# Side-chain replacements in a minibinder against a bacterial DUF4364 domain-containing protein

Target sequence: MHDPLTLYKLIVLYMLDRVDFPLTKSQIGDFILEKEYTNFLTLQQVIGELTDAGLITAQSIRNRTHLSITREGRETLSFFGNQINEGIKTDVNLFFKENEITLRNEVSILSDFYKSTSGEYEAHLIAKDKNINLIDITISVPTKETAGAICDNWQRKNQEIYQYLISQLFG

Starting minibinder, 64 residues: SKEEVPRALKLMKEIKAELDALIAANGEGGAGSPEAQEVKREFEAAMFIYIDDYFEPDLKKFLQ

Predicted structure:
Amino acid sequence: MHDPLTLYKLIVLYMLDRVDFPLTKSQIGDFILEKEYTNFLTLQQVIGELTDAGLITAQSIRNRTHLSITREGRETLSFFGNQINEGIKTDVNLFFKENEITLRNEVSILSDFYKSTSGEYEAHLIAKDKNINLIDITISVPTKETAGAICDNWQRKNQEIYQYLISQLFG
Amino acid sequence: SKEEVPRALKLMKEIKAELDALIAANGEGGAGSPEAQEVKREFEAAMFIYIDDYFEPDLKKFLQ
Repeated sequence: MHDPLTLYKLIVLYMLDRVDFPLTKSQIGDFILEKEYTNFLTLQQVIGELTDAGLITAQSIRNRTHLSITREGRETLSFFGNQINEGIKTDVNLFFKENEITLRNEVSILSDFYKSTSGEYEAHLIAKDKNINLIDITISVPTKETAGAICDNWQRKNQEIYQYLISQLFG
Repeated sequence: SKEEVPRALKLMKEIKAELDALIAANGEGGAGSPEAQEVKREFEAAMFIYIDDYFEPDLKKFLQ
């Protein structure tokens, strides 16, 4: 390993390869900073250089940056992943073993609302599985309070609603 | 650049395939043969260049 930036790039690739859903910059950052592998500015540089090289992709969704590994990123990891210290791999694997459901839900169960040009509020409700939209609903309501409550309830009710819609429309 | 990364990875895969073929063709001692050792050094040089060019940016890349 030539320098610490190379190691941090490999760690980020390794994390993104361990799961079949995107991770946000904040999710990766919380882990990396908690383990004190590096600091926030260095992590930003790492993510930027990985994106510039085409080894990861970045997508902004609801003002959060969602990161995914590319084929080239996986190939790079296949050549160089053995340079990641086994203790670090253990830390990453344990982190996902303990947190995968929470991490997945944070990027898969999405809601926000905004005021439309007509003056009403639109609630956008998304549920994903393996980065594929299962539900993408927009509901217009007259008040900000109602839009907010719908978005909050979506976090708890998305599975039930999906199953209900399937049972009604398929059956 | 993004275009150069796929080409560099393809080269590395091709050299690795050549190394694996030499090892398979020479039996149990194939990894130690002079031919396999030379291809292994070529593979390691390609990996070093890949890291140097795409993971450890320098001023030369900035000027390109």

The site on the DUF4364 protein was largely helical. It combined hydrophobic residues (Leu10, Leu13, Leu55, Phe79 and Phe80) with polar and charged ones, including Asp3, Thr6 and Lys9 near the amino terminus and Glu72, Glu75 and Thr76 further along the chain. The starting binder met this surface with its first two helices and the loop after the second.

All structures and binding outcomes described here were calculated, and none was measured. Each variant was made from, and compared with, the best design up to that point, called the template.

## Pro6 to Lys and Glu56 to Asn

Replacing binder Pro6 with Lys and Glu56 with Asn was predicted to be advantageous. In the loop, Glu56 had hydrogen-bonded to target His2, Thr6 and the Asp3 backbone, but had placed its negative charge near that of Asp3. Neutral Asn56 hydrogen-bonded to target Asp3, Thr6 and Lys9, plausibly relieving the repulsion. Position 6, in helix 1, stayed against target Glu72, while binder Phe55 gained contact with target Leu13 and Leu50. Neither replacement was tested alone, and both entered the template.

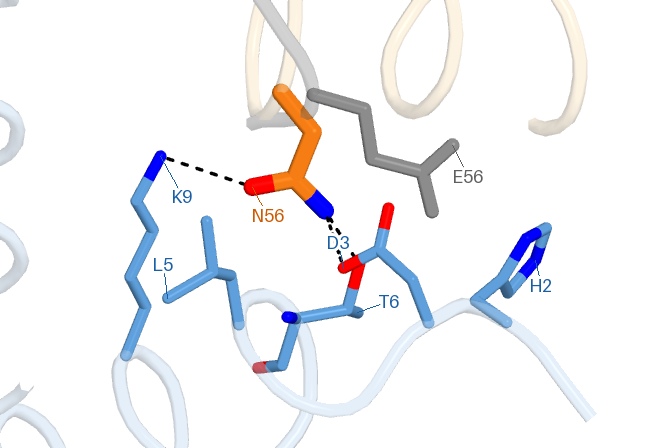
Glu56 to Asn, with the old side chain gray, the new one orange, and target His2, Asp3, Leu5, Thr6 and Lys9 blue. Here and below, any dashes link polar atoms that lie close in one sampled model; the discussion ignores those that don't recur across predictions.

## Lys2 to Ile

Lys2 to Ile left the prediction about level and was not kept. At the start of helix 1, the lysine had rested against target Asp52 and Gly54, whereas isoleucine reached only Gly54. The Asp52 contact therefore seemed to contribute little.

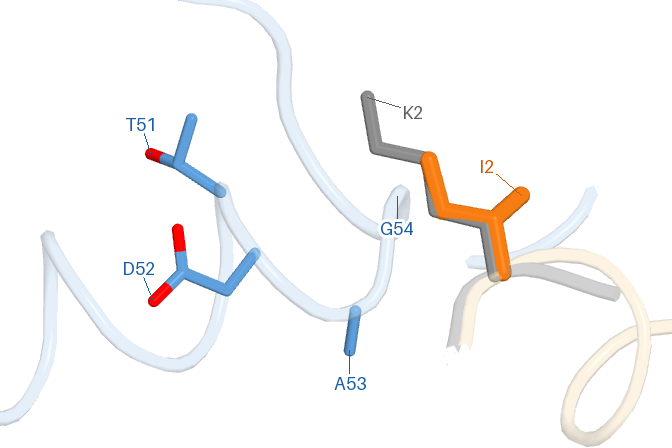
Lys2 to Ile beside target Thr51, Asp52, Ala53 and Gly54.

## Phe55 to Asn and Asp58 to Asn

The variant combining Phe55 to Asn with Asp58 to Asn came out far behind in the prediction, without a reliable bound structure. Phe55, at the end of helix 2, had sat among target Leu10, Leu13, Leu50 and Leu55, a nonpolar setting likely to suit a small amide poorly. Any benefit from removing the Asp58 charge in helix 3, near target Glu49, could not be separated out.

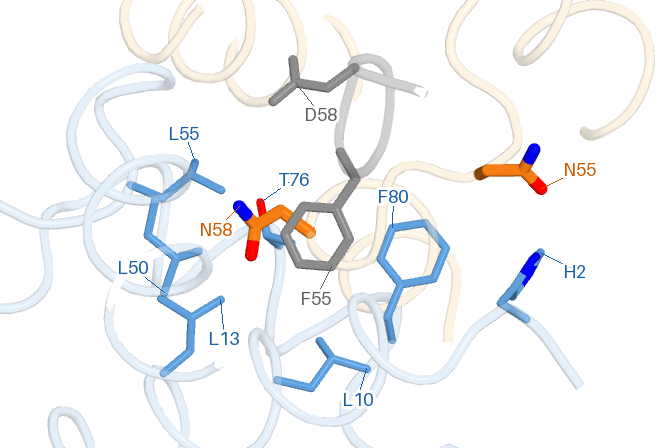
Phe55 to Asn and Asp58 to Asn, overlaid on the template pose, with target Leu10, Leu13, Leu50 and Leu55.

## Lys6 to Arg and Phe55 to Glu

Together, Lys6 to Arg and Phe55 to Glu were expected to reduce affinity greatly, and the binder could not be placed with confidence. Arginine preserved the positive charge that had lain beside target Glu72. Glutamate was the likelier cause, since burying a carboxylate among leucines carries a high cost in lost hydration.

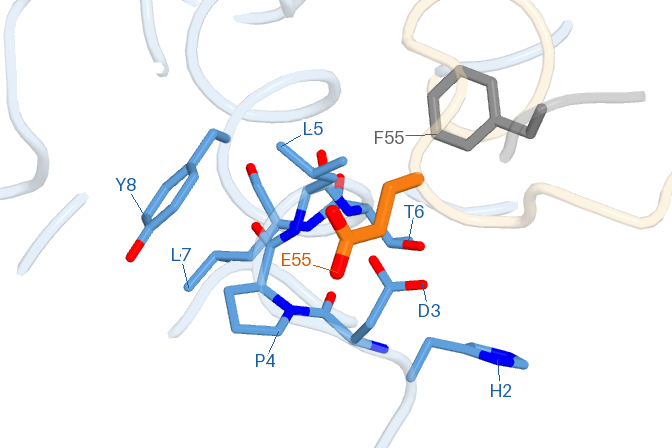
Phe55 to Glu, overlaid on the template pose, with target residues His2 through Tyr8.

## Tyr50 to Met

Tyr50 to Met alone was predicted to be severely damaging, leaving no dependable model of the complex. From helix 2, the tyrosine had lain against target Thr76 and Phe80 and hydrogen-bonded to Thr76. Flexible methionine offered neither ring nor hydroxyl, and either loss might have mattered.

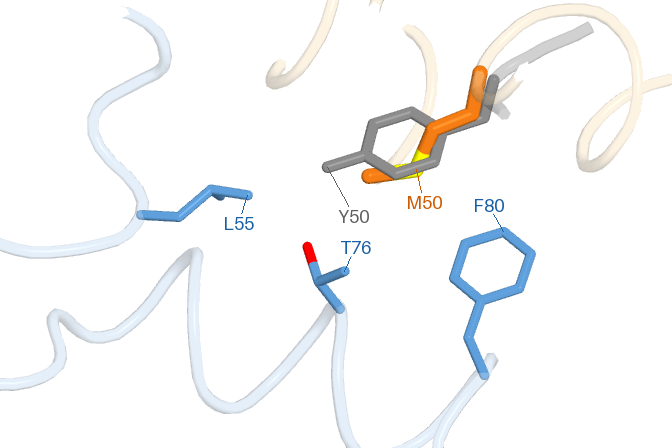
Tyr50 to Met near target Leu55, Thr76 and Phe80.

## Asp58 to Glu and Phe62 to Lys

With Asp58 to Glu and Phe62 to Lys, both in helix 3, the design came out ahead in the prediction and became the template. The contacts offered no clear reason. Position 58 remained acidic near target Glu49, and neither residue at 62 touched the target consistently. Binder Leu59 gained contact with target Asp3, while binder Phe55 lost target Leu50.

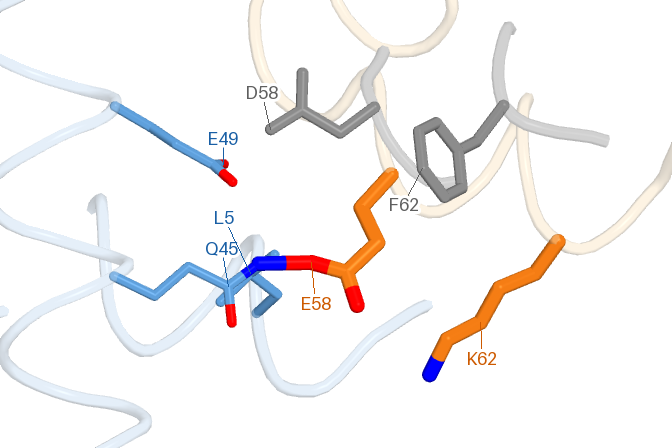
Asp58 to Glu and Phe62 to Lys with target Leu5, Gln45 and Glu49.

## Leu9 to Asn and Phe55 to Pro

A large loss of affinity was expected from Leu9 to Asn with Phe55 to Pro, and no trustworthy binding mode emerged. Leu9 in helix 1 had touched target Glu72, Glu75 and Phe79. Proline removed both the ring of Phe55 and its backbone NH, at a position whose backbone had hydrogen-bonded to target Lys9. Either replacement could have been responsible.

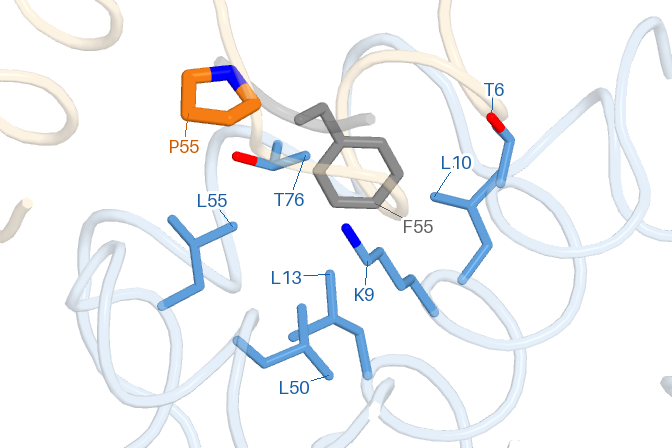
Phe55 to Pro, superimposed on the template pose, with target Lys9, Leu10, Leu13 and Leu55.

## Phe43 to Leu

Phe43 to Leu was expected to enhance affinity and was carried forward. The helix 2 phenylalanine had leaned on target Phe79, which leucine only grazed. Binder Met47 now reached Phe79, and binder Leu9 no longer did. The smaller side chain may have let its neighbours fit better around the target ring.

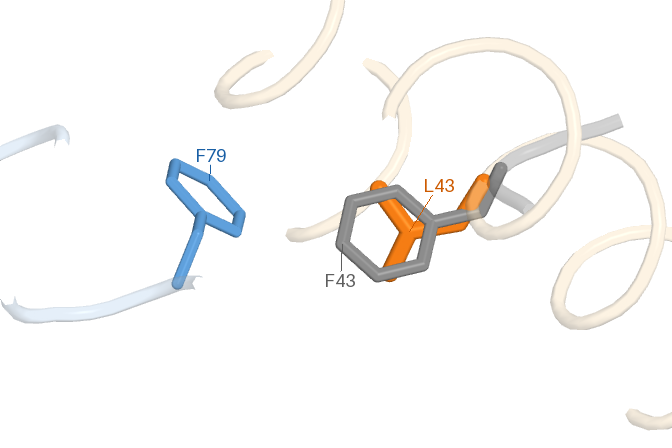
Phe43 to Leu beside target Phe79.

## Lys13 to Arg

Lys13 to Arg was predicted to be tolerated, and the template kept lysine. Arginine maintained the salt bridge from helix 1 to target Glu75, but gave up packing against Glu75 and Phe79 and approached the like-charged target Arg71. The ion pair may have been what mattered most here.

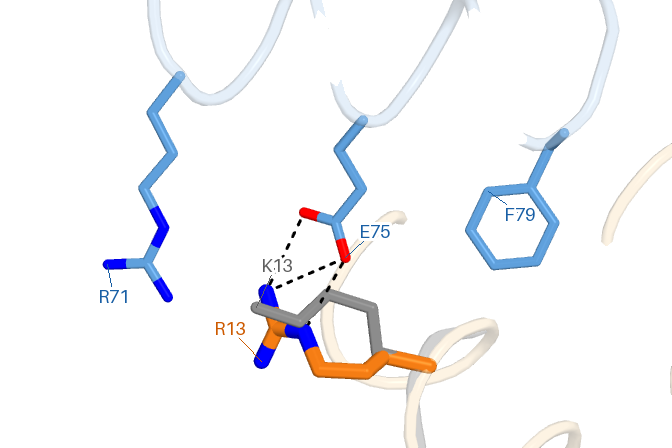
Lys13 to Arg with target Arg71, Glu75 and Phe79.

## Leu9 to Ala and Glu58 to Met

Pairing Leu9 to Ala with Glu58 to Met put the variant far behind in the prediction, with its placement unresolved. Alanine was probably too short to cover target Glu72 and Glu75 as leucine had. Methionine removed a like charge near target Glu49, but also the carboxylate that hydrogen-bonded to target Gln45 in this template. The two effects could not be distinguished.

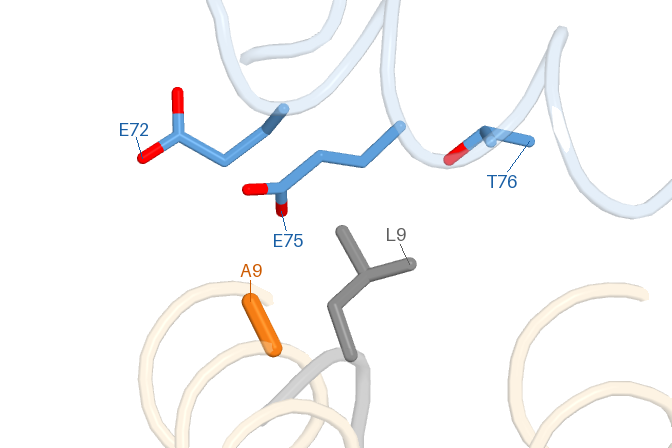
Leu9 to Ala opposite target Glu72, Glu75 and Thr76.

## Asp52 to Val

Asp52 to Val was predicted to be advantageous and joined the template. The helix 2 aspartate had made no lasting target contact. Valine brushed target Met1, which binder Leu59 now also reached. A less polar surface beside that methionine may have helped, although so light a contact was a weak explanation.

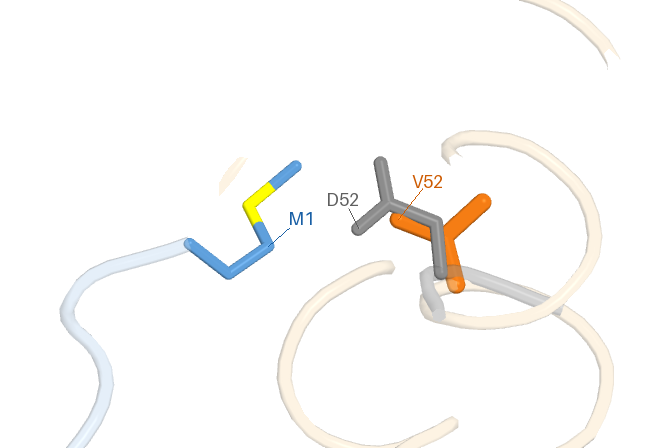
Asp52 to Val near target Met1.

## Met12 to Arg and Phe48 to Met

Met12 to Arg with Phe48 to Met was expected to reduce affinity sharply and gave no credible complex. Met12 in helix 1 had lain across target Phe79 and Phe80, and Phe48 in helix 2 against target Met1. Introducing a charge at the hydrophobic pair was a plausible cause, though it was not isolated.

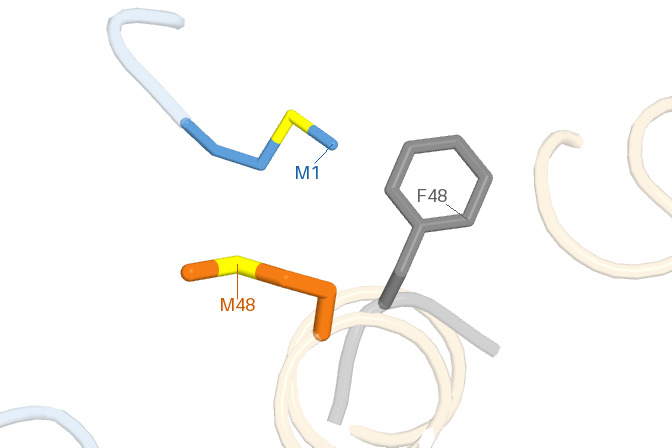
Phe48 to Met, overlaid on the template pose, beside target Met1.

## Phe48 to Met and Ile51 to Glu

When Phe48 to Met was instead combined with Ile51 to Glu, the pair was predicted to be tolerated, but was not adopted. Both helix 2 positions lost target Met1. Glu51 still touched target Phe80 and added a hydrogen bond to target Thr6, perhaps in compensation, while binder Glu58 traded its bond to target Gln45 for contact with Leu5. This pointed toward Arg12 as the main liability in the preceding variant.

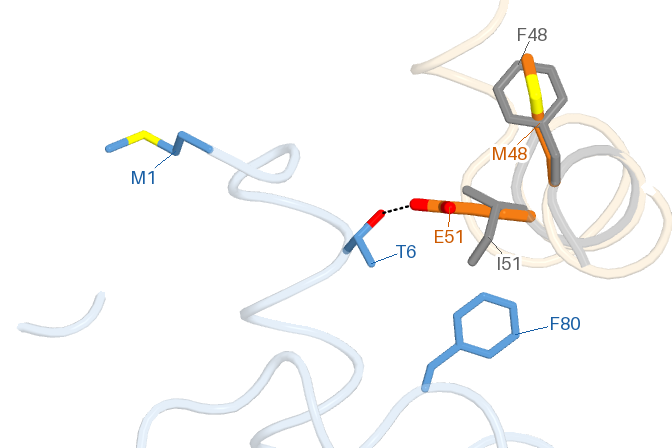
Ile51 to Glu and Phe48 to Met with target Met1, Thr6 and Phe80.

## Tyr50 to Leu

Tyr50 to Leu came out far behind in the prediction, and its bound arrangement was uncertain. Like methionine, leucine apparently could not reproduce the fit of tyrosine against target Thr76 and Phe80, suggesting that hydrophobicity alone was insufficient.

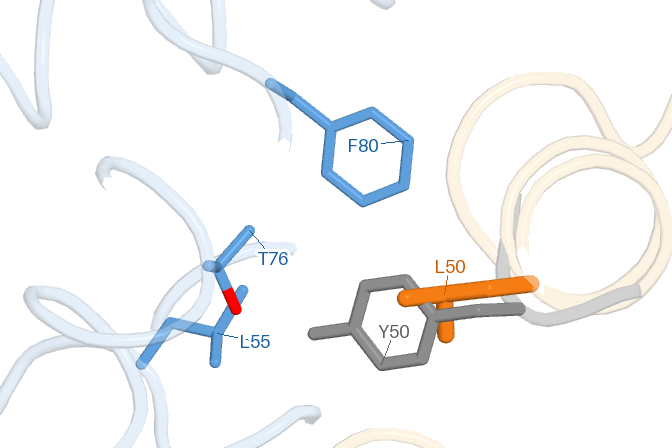
Tyr50 to Leu near target Leu55, Thr76 and Phe80.

## Val5 to Tyr and Phe55 to Gly

Val5 to Tyr with Phe55 to Gly was predicted to be highly damaging, with no reliable placement on the target. Glycine would leave the target's leucine cluster unfilled and could loosen the end of helix 2. In helix 1, tyrosine might also have crowded the spot where valine met target Ala53.

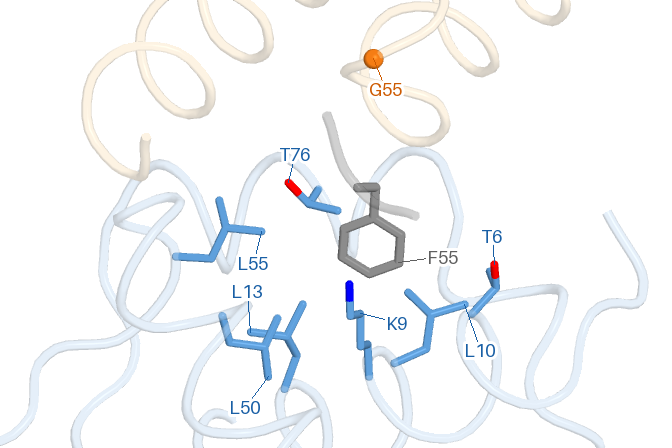
Phe55 to Gly, superimposed on the template pose, with target Leu10, Leu13, Leu50 and Leu55.

## Lys2 to Met and Asn56 to Leu

Predicted affinity fell steeply with Lys2 to Met and Asn56 to Leu, and the complex could not be modelled confidently. A leucine side chain could not supply the hydrogen bonds that Asn56 made to target Asp3 and Thr6. Since binder position 2 had already accepted nonpolar isoleucine, the loop replacement was the stronger suspect.

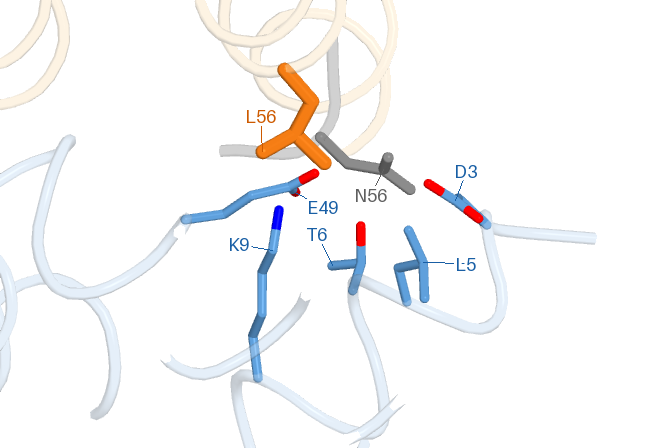
Asn56 to Leu with target Asp3, Leu5, Thr6, Lys9 and Glu49.

## Lys2 to Val and Tyr50 to Glu

The variant bearing Lys2 to Val and Tyr50 to Glu finished far behind in the prediction and lacked a convincing bound structure. Valine resembled the isoleucine tolerated beside target Gly54. The loss more probably arose from exchanging the Tyr50 ring for a charge next to target Phe80.

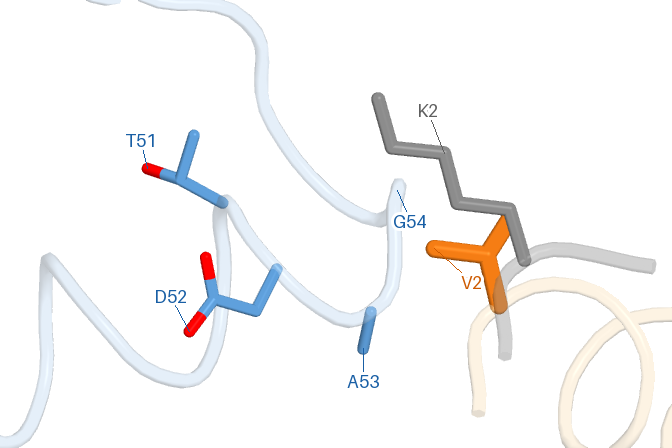
Lys2 to Val beside target Thr51, Asp52, Ala53 and Gly54.

## Val52 to Ile

Val52 to Ile made no appreciable difference to the prediction, so valine stayed. Isoleucine did not hold the faint contact with target Met1. The earlier gain at this position may thus have owed more to removing aspartate than to touching the target.

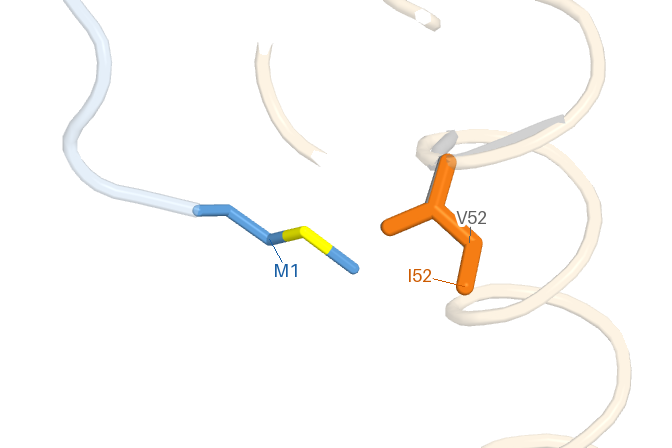
Val52 to Ile near target Met1.

## Tyr50 to Phe

Tyr50 to Phe was predicted to be tolerated, leaving the template unchanged. Phenylalanine lost the hydrogen bond to target Thr76 but remained against Thr76 and Phe80, and binder Phe55 regained target Leu50. Set beside the methionine, leucine and glutamate variants, this implied that the ring mattered much more than the hydroxyl.

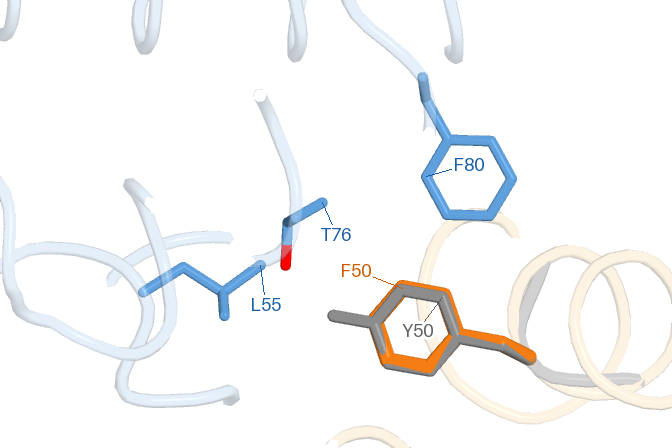
Tyr50 to Phe near target Leu55, Thr76 and Phe80.

## The resulting design and what the predictions favored

Sequence of the best design: SKEEVKRALKLMKEIKAELDALIAANGEGGAGSPEAQEVKRELEAAMFIYIVDYFNPELKKKLQ

This design carried Pro6 to Lys, Phe43 to Leu, Asp52 to Val, Glu56 to Asn, Asp58 to Glu and Phe62 to Lys. It came out far ahead of the start in the prediction, with a confidently modelled interface. In that model, binder Lys62 formed a salt bridge with target Asp3, and binder Lys16 touched target Phe79.

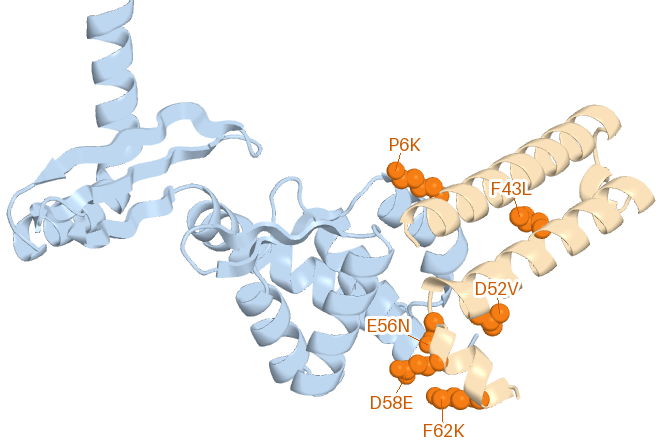
The whole final complex, with the target pale blue, the binder pale orange and side chains that differ from the start as orange spheres.

The predictions favored two aromatic anchors on binder helix 2: Tyr or Phe at 50, against target Thr76 and Phe80, and Phe at 55, among the target leucines. Every variant lacking Phe55 fell far behind, although each carried a second replacement. Paired variants likewise supported a neutral hydrogen-bonding residue at 56, facing target Asp3 and Thr6, and sizeable nonpolar residues at 9 and 12. Either Lys or Arg at 13 served to pair with target Glu75.

At the margins, the predictions preferred Leu to Phe at binder position 43 and Val or Ile to Asp at 52, while positions 2, 48 and 51 allowed some variation. They argued against removing either aromatic anchor and, less directly, against shortening Leu9, charging position 12, or placing an acidic or purely nonpolar side chain at 56.